# Side-chain swaps in a nanobody against a chagasin-domain protein

The surface this nanobody covered was mostly loop: a stretch rich in glycine and threonine, flanked by aromatic side chains and a few strand residues. It belongs to a proteinase inhibitor I42 chagasin domain-containing protein from Pseudomonadota. All structures and binding outcomes here were computed, and none was measured in an assay.

Target sequence: MIQDVPKGASTVDAEIGRTLEFALPGGGTTGYRWEARPADGVEVKRLPARPAAAFGSAAPDIFQVTPQRAGDIRLQLELRAPWQAQSAETRVVTLRTR

Starting nanobody: QVQLVESGGGLVQAGGSLRLSCAASGSISSFFIMGWYRQAPGKQRELVAVILNDGSTYYADSVEGRSTISSDNAKNTVYLQLSSLKPEDTAVYYCNAIRLLSDSPLDFEEYWGQGTQVTVSS

Backbone model:
């Protein structure tokens, strides 16, 4: 089940080895895309981009996230464009993993 | 409502140069970013170059060193100078403009021109 990631910080209950799917709003043709910072104790896979259905439309950015350790794991998602060194927005998901 | 009108496309020999223009119906100083994209037959539209409202620019690797994007706020026009043109540059070139509706770059209005054909012959 795909879950939307809210602005700012949020917490999600998780289980070792159980994959969650997170959706973030896509940037379309603006060049902005979400990127996951590397984090210990979690495997993160970006799903392949789907072709836009129409000119100017934006598909969500989707991540598959699989915790590999118990405890709180901080997943940091950053909105970036190739012309900016710093992220334009950061969202953090804390996985409370059992 | 903003209209974008491209001009300057055409047929050019390999090694040649071309200047594309994008005239906006309103002030371009209100846009966060303006730029050029291109689409060759059978390919996805790709970024060519952008100019941000602070004057900074970014170029795709495929045109780096062979293109210059600039703006003239008094004429509400953005230019793309292409040089050392190759047959691979053949495409429809589209002007794009983004106005932010908030402090989030995901909260925007975007505008597109109708495109101008660039054809580079060998």
């Amino acid at each position: 089940m795909i879950q939307d990631v809210p602005k700012g910080a949020s917490t999600v209950d998780a289980e070792i080895g159980r994959t969650l799917e997170f959706a973030l709003p896509g940037g379309g043709t603006t060049g902005y895309r979400w990127e996951a910072r590397p984090a210990d104790g979690v495997e993160v896979k970006r799903l392949p981009a789907r072709p836009a259905a129409a000119f100017g439309s934006a598909a969500p950015d989707i991540f598959q996230v699989t915790p590999q350790r118990a405890g709180d794991i901080r997943l940091q998602l950053e909105l970036r464009a190739p012309w900016q060194a710093q992220s334009a927005e950061t969202r953090v998901v804390t996985l409370r993993t059992r | 409502q903003v209209q974008l009108v491209e001009s300057g496309g055409g047929l050019v020999q390999a090694g040649g140069s071309l200047r594309l223009s994008c005239a906006a119906s309103g002030s371009i100083s209100s846009f966060f970013i303006m730029g050029w994209y291109r689409q060759a037959p059978g390919k996805q539209r790709e970024l060519v170059a952008v100019i941000l409202n602070d004057g900074s620019t970014y170029y795709a690797d495929s045109v780096e060193g062979r293109s210059t994007i600039s703006s003239d706020n008094a004429k509400n026009t953005v230019y793309l100078q292409l040089s050392s043109l190759k047959p691979e540059d053949t495409a429809v070139y589209y002007c794009n403009a983004i106005r932010l509706l908030s402090d989030s770059p995901l909260d925007f209005e975007e505008y597109w021109g109708q495109g101008t054909q660039v054809t580079v012959s060998s």

Numbering runs sequentially along each chain, without an antibody scheme. Initially, the binder's CDR1 and CDR2 gathered around the target's Trp83, its framework met the target's Thr29 and Phe55, and CDR3 reached from that threonine to the strands. Each round modified the current lead and was compared with it.

## Round 1: V50L/P105Y/L106Q

Introducing V50L/P105Y/L106Q impaired predicted binding. The binder's Val50 had rested against the target's Trp83, while CDR3's Pro105 and Leu106 covered a hydrophobic patch around the target's Leu79. The variant could not be placed reliably. Added bulk or a polar glutamine may have suited these sites poorly.

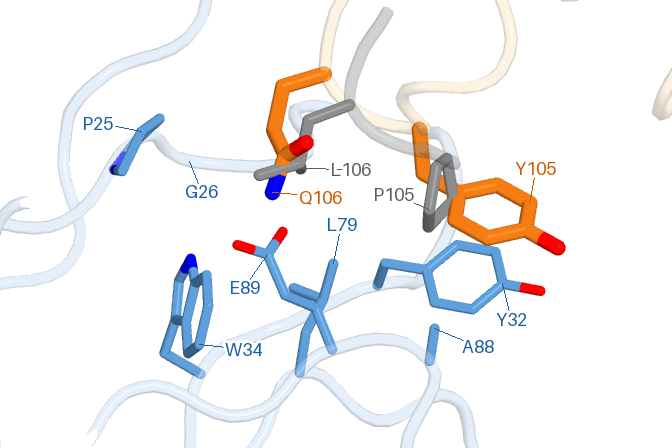
L106Q and P105Y near the target's Tyr32, Trp34 and Leu79, with old side chains gray, new ones orange and target residues blue. Only one of the repeated predictions is pictured each time, with dashes for its possible hydrogen bonds; the text goes by what most predictions agree on, which may be fewer bonds.

## Round 2: F32N

F32N brought no real departure from the current lead in predicted affinity, and was not kept. In CDR1, Phe32 had lain against the target's Tyr32. The ring seemed dispensable, though the variant's uncertain placement left asparagine's role unknown.

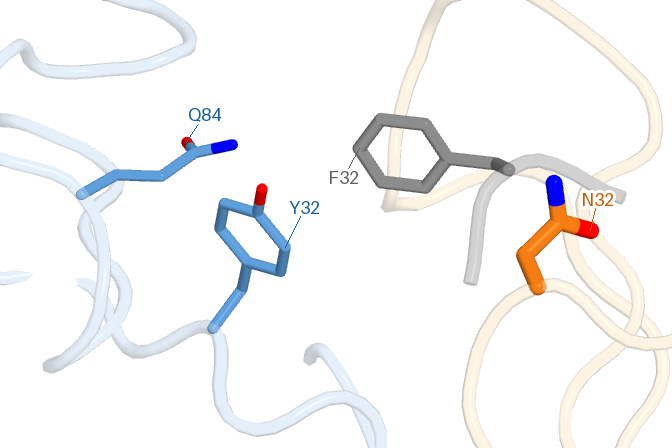
F32N beside the target's Tyr32 and Gln84.

## Round 3: Y58L/I98L/P105I

The Y58L/I98L/P105I variant was modelled as a weaker binder. CDR2's Tyr58 had covered the target's Pro82 and Trp83, and CDR3's Ile98 and Pro105 had met its Thr30 and Tyr32, respectively. No dependable pose emerged, suggesting that hydrophobicity alone was insufficient somewhere among these positions.

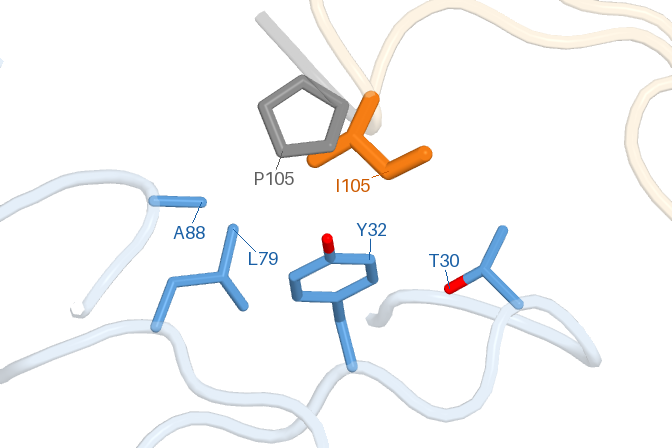
P105I among the target's Thr30, Tyr32, Leu79 and Ala88.

## Round 4: N53R

With N53R, predicted affinity held. Neither side chain at this CDR2 position engaged the target steadily, so the added charge apparently found no partner. Asparagine stayed.

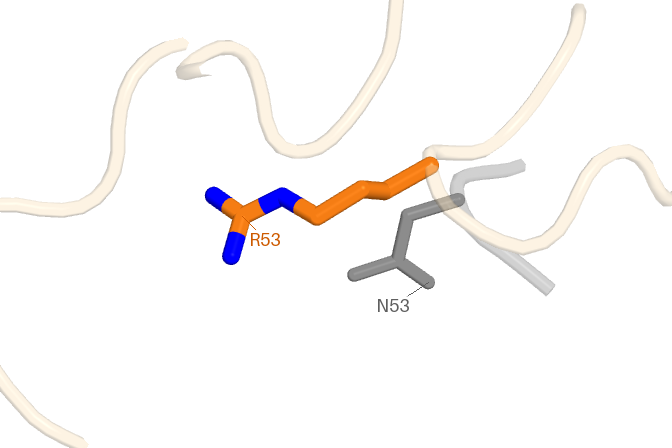
N53R, with no target residue close enough to draw.

## Round 5: N96D/P105R/E110A

Together in CDR3, N96D/P105R/E110A improved predicted binding and became the current lead. Asn96 had only grazed the target's Thr29, whereas aspartate hydrogen-bonded to it; Ala110 gave up glutamate's bond to the same threonine. Arg105 lost proline's packing on the target's Leu79 and Ala88 but both leaned on and hydrogen-bonded to its Tyr32, from which the binder's Phe32 withdrew. This round alone could not apportion the credit.

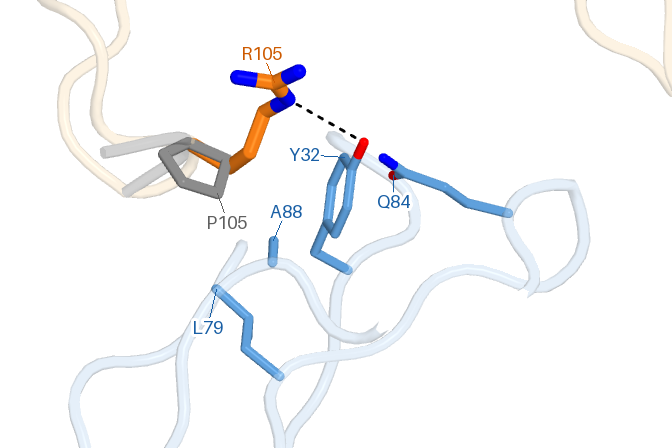
P105R beside the target's Tyr32, Leu79 and Ala88.

## Round 6: S102T

S102T left predicted affinity about level and was dropped. This CDR3 position made no lasting target contact before or after, leaving the extra methyl little to do.

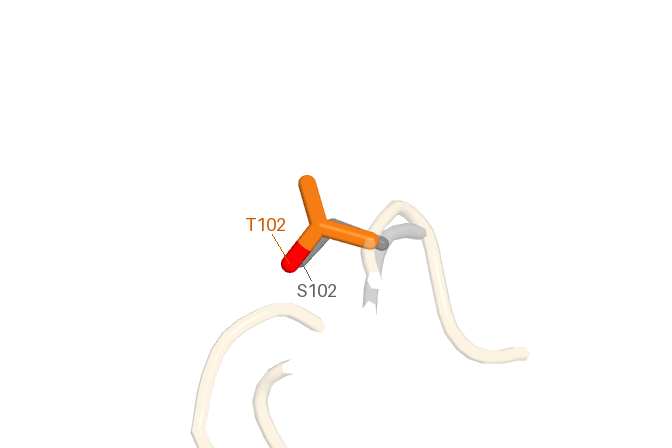
S102T, with no target residue within drawing range.

## Round 7: D96N

Reverting through D96N gave a seemingly weaker binder in the model. Both side chains hydrogen-bonded to the target's Thr29, so the contacts alone did not explain the difference. A carboxylate may accept that bond more strongly than an amide. The binder kept Asp96, which probably contributed to the gain in round 5.

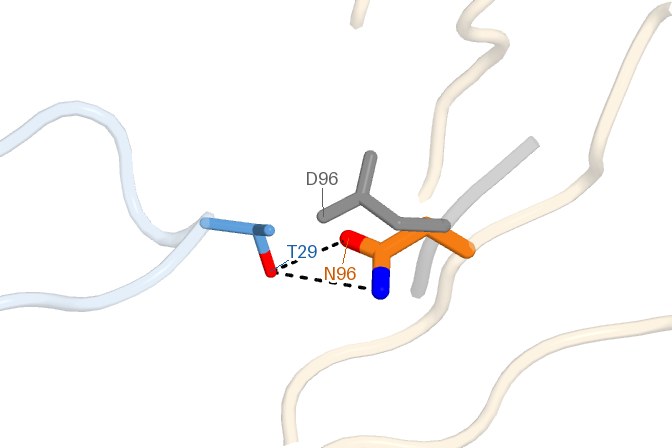
D96N next to the target's Thr29.

## Round 8: F32T/L52V/I98V

As a result of F32T/L52V/I98V, predicted affinity increased, and all three swaps carried forward. Each shrank a side chain. Thr32 lost the binder's faint remaining touch on the target's Tyr32, while Val52 and Val98 still met the target's Trp83 and Thr30, respectively. Elsewhere, framework Tyr37 and Arg45 gained packing on the target's Phe55, and the binder's Asp96 on its Thr29, perhaps reflecting closer seating.

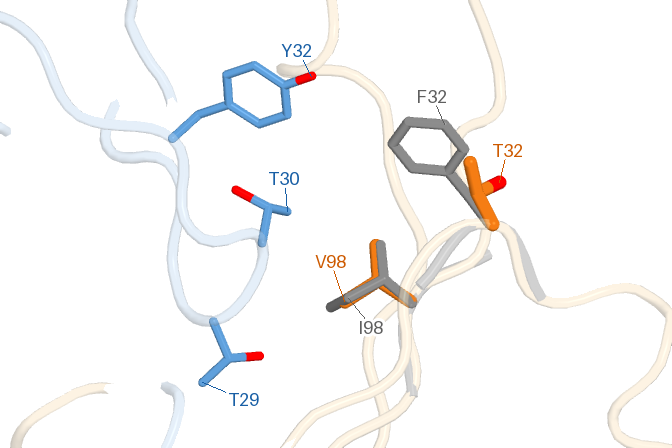
I98V and F32T near the target's Thr29, Thr30 and Tyr32.

## Round 9: I33V/R105K/L106M

Introducing I33V/R105K/L106M severely impaired predicted binding. The binder's Ile33 had touched the target's Trp83, Arg105 its Tyr32, and Leu106 its Pro25, Trp34 and Leu79. Although the swaps were conservative, no trustworthy complex resulted. Lysine lacks arginine's flat guanidinium and methionine lacks leucine's branch, but no single cause could be identified.

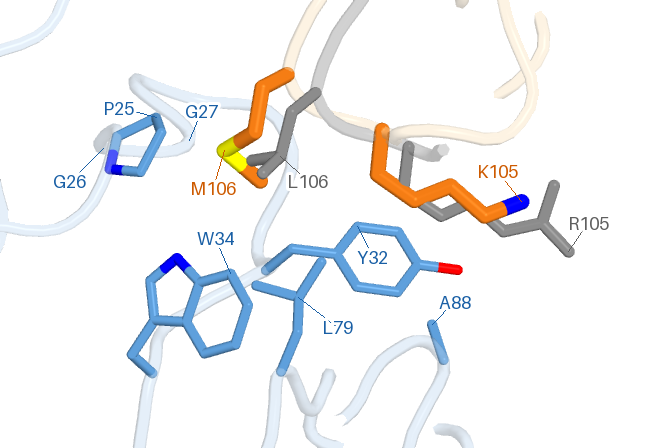
L106M and R105K near the target's Pro25, Tyr32, Trp34 and Leu79.

## Round 10: L106F

L106F produced a steep decline in predicted affinity and left the binder's position uncertain. Leucine had nestled among the target's Pro25, Trp34 and Leu79, and a rigid ring probably did not fit. Glutamine and methionine had also appeared here in losing variants, though alongside other swaps.

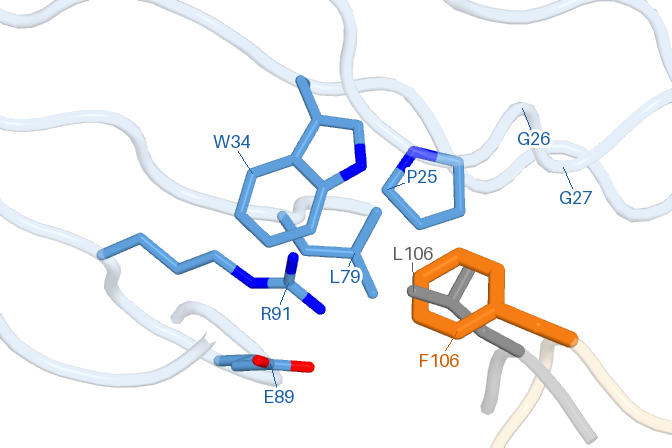
L106F among the target's Pro25, Trp34, Leu79 and Arg91.

## Round 11: V52L

The V52L variant was modelled as a stronger binder and became the current lead. Both residues packed against the target's Trp83, but leucine's longer reach may have covered the indole better; the binder's Ile33 also gained contact with the target's Thr30. Round 8's benefit therefore probably came from F32T, I98V or both.

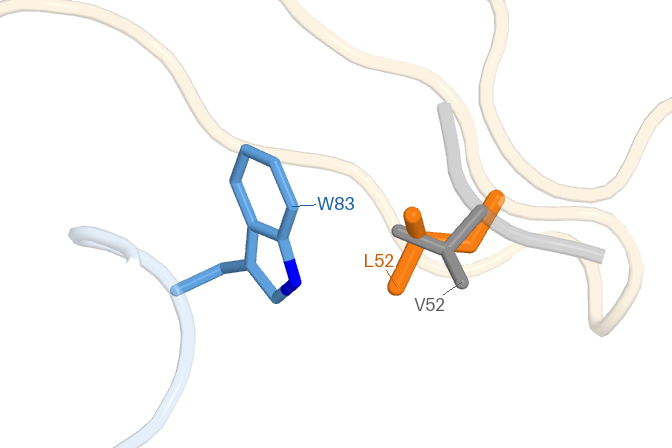
V52L against the target's Trp83.

## Round 12: V50M

With V50M, predicted affinity fell sharply. Methionine still touched the target's Trp83, but framework Tyr37 and Arg45 lost backbone hydrogen bonds to the target's Gly31 and Gly28, respectively, and Tyr37 left its Phe55. The longer side chain may have shifted the binder, and new packing on the target's Thr29 did not compensate.

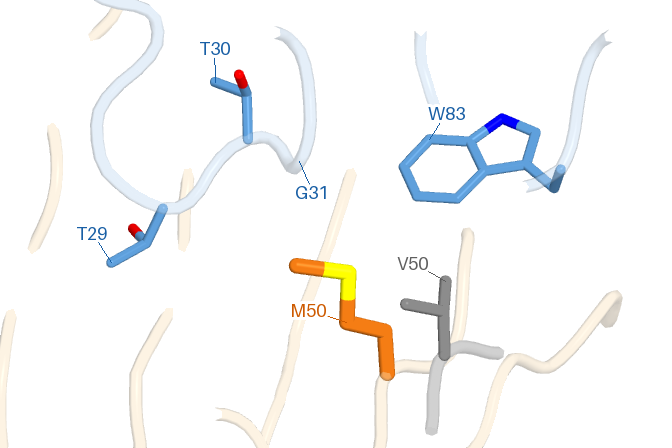
V50M near the target's Thr30, Gly31 and Trp83.

## Round 13: Y58K/V98T/F108H

Y58K/V98T/F108H greatly weakened predicted binding, and no convincing pose was found. The binder's Tyr58 had lain on the target's Pro82 and Trp83, Val98 on its Thr30, and Phe108 across its Gly27 and Thr30. All three replacements were more polar, plausibly a poor match for sites held by nonpolar packing.

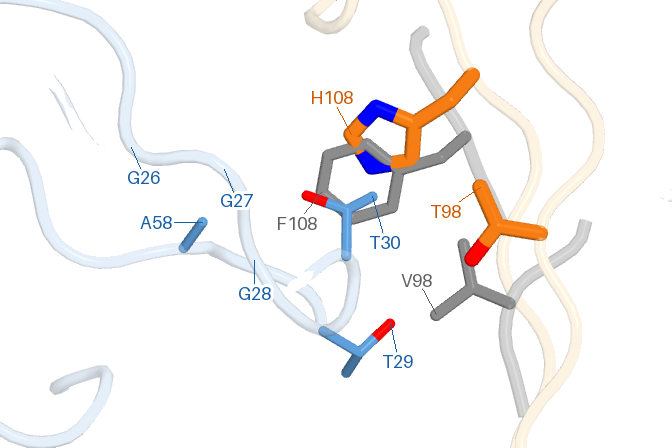
F108H and V98T along the target's Gly26 to Thr30 loop.

## Round 14: L52Y

For L52Y, predicted affinity dropped far below the current lead's. Leucine had fitted against the target's Trp83, whereas the tyrosine variant had no reliable placement. Given that leucine also outdid valine, this site seemed to want a medium-sized aliphatic residue.

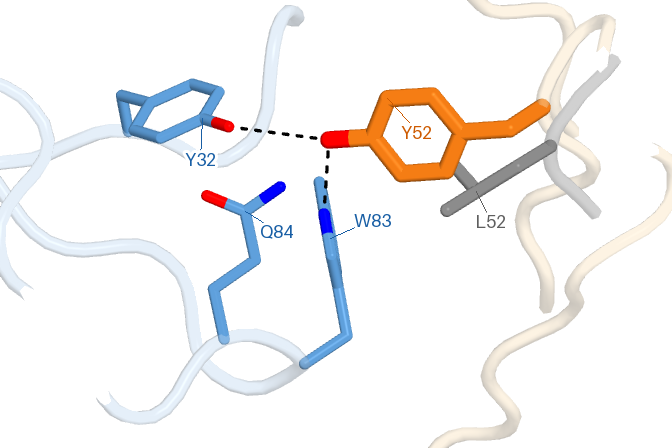
L52Y near the target's Tyr32, Trp83 and Gln84.

## Round 15: L100F

The L100F variant appeared a stronger binder in the model and took over as the current lead. Leucine at this CDR3 position had made no steady contact, but phenylalanine reached the target's Thr30 and Tyr32, apparently filling unused space. The binder's Arg45 and Arg105 gained packing on the target's Thr29 and Ala88, respectively, while Ile33 released its Thr30.

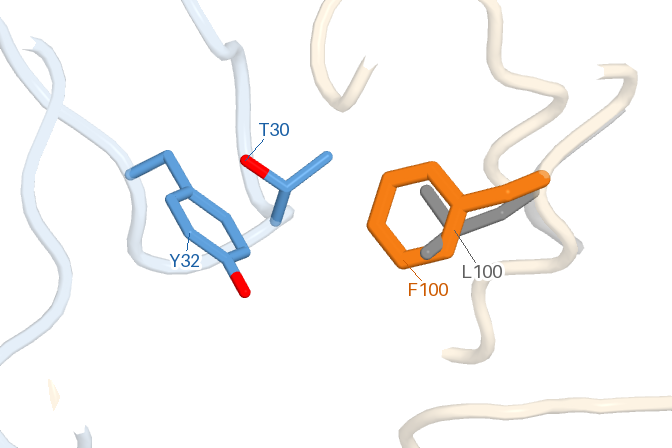
L100F beside the target's Thr30 and Tyr32.

## Round 16: F108M

With F108M, predicted affinity decreased steeply. Methionine retained the target's Thr30 but lost its Gly27, and the binder's Arg45 stopped packing on the target's Thr29. Glycine leaves backbone exposed, which a flat ring probably covers better than a flexible chain.

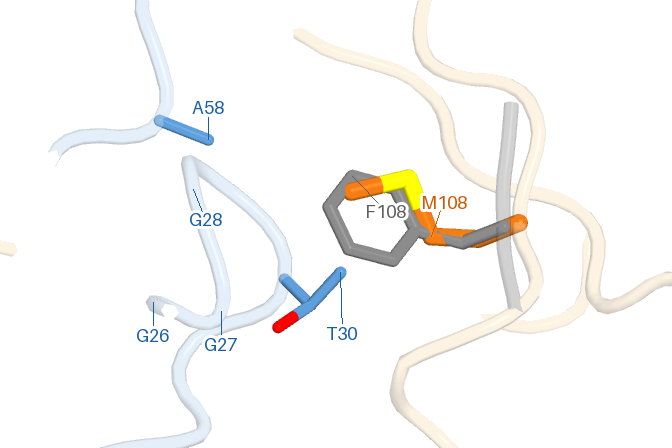
F108M near the target's Gly27, Gly28 and Thr30.

## Round 17: V50S/L52I/S104A

Introducing V50S/L52I/S104A badly impaired predicted binding. The binder's Ile52 still met the target's Trp83, but Ser50 did not, and Ala104 lost a slight touch on the target's Glu89. Despite gains elsewhere, framework Tyr37 again lost the target's Gly31 and Phe55, and Gln44 left its Pro48. The resemblance to V50M cast suspicion on position 50 without isolating it.

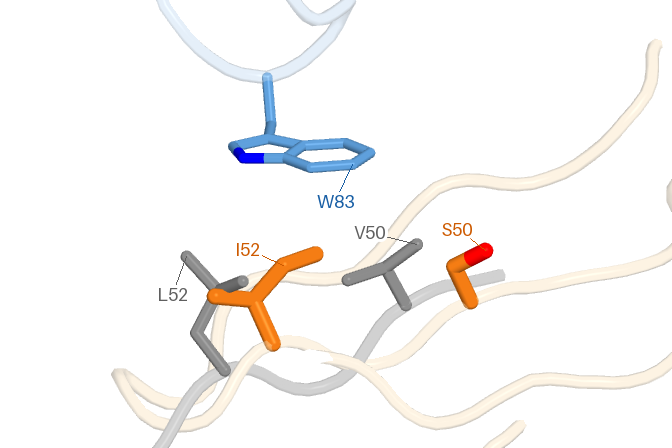
L52I and V50S beside the target's Trp83.

## Round 18: D96M

D96M brought a decline in predicted affinity, so aspartate stayed. Methionine merely brushed the target's Thr29, without the hydrogen bond, and the binder's Arg45 lost packing on the target's Gly28 and Thr29 and a backbone bond to its Ser57. Aspartate may have helped organize this polar region.

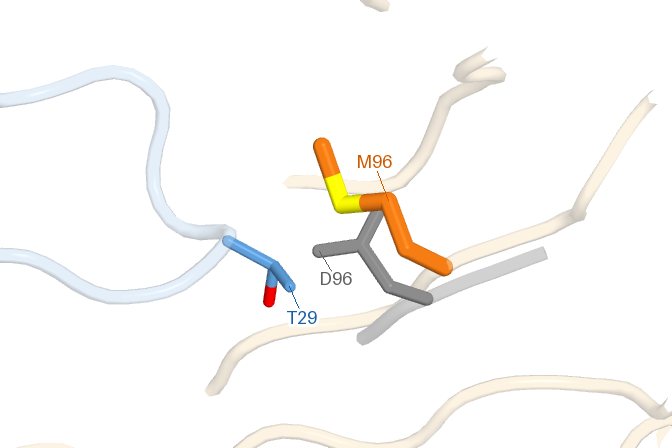
D96M next to the target's Thr29.

## The resulting design

The best design was the lead from round 15, carrying F32T/N96D/I98V/L100F/P105R/E110A. It was predicted to bind far better than the starting nanobody, with a confidently modelled interface.

Final sequence: QVQLVESGGGLVQAGGSLRLSCAASGSISSFTIMGWYRQAPGKQRELVAVILNDGSTYYADSVEGRSTISSDNAKNTVYLQLSSLKPEDTAVYYCDAVRFLSDSRLDFEAYWGQGTQVTVSS

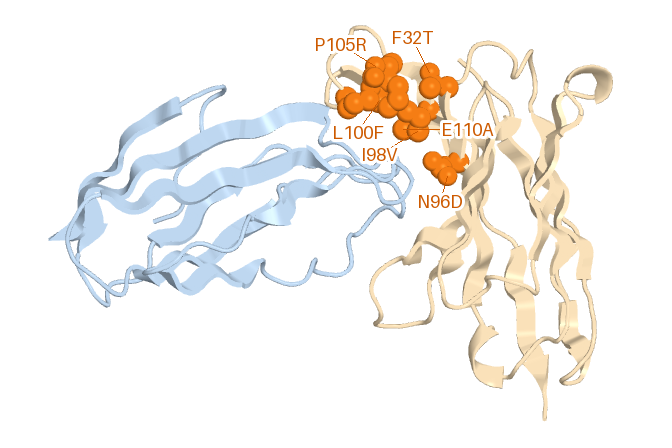
The whole final complex, with the target pale blue, the binder pale orange and side chains differing from the start as orange spheres.

## What this target wants

Along the target's Gly27 to Gly31 loop, the predictions favored binder Asp96 as a charged hydrogen-bond partner for Thr29, and aromatic rings at 100 and 108 around Thr30. Framework Tyr37 and Arg45 bonded to this loop's backbone and, with Tyr94 and Trp112, surrounded the target's Phe55, though none was varied.

Around the target's Trp83, they favored closely sized aliphatic residues, Val50 and Leu52, and toward its Pro25 and Leu79, Leu106. The binder's Ile33, Tyr58, Val98 and Arg105 also carried the interface, but were tested only in combinations. Its positions 32, 53 and 102 appeared tolerant.

The predictions argued against extra bulk at binder positions 50, 52 and 106, against losing the ring at 108 or the carboxylate at 96, and, less conclusively, against polar replacements at nonpolar contacts.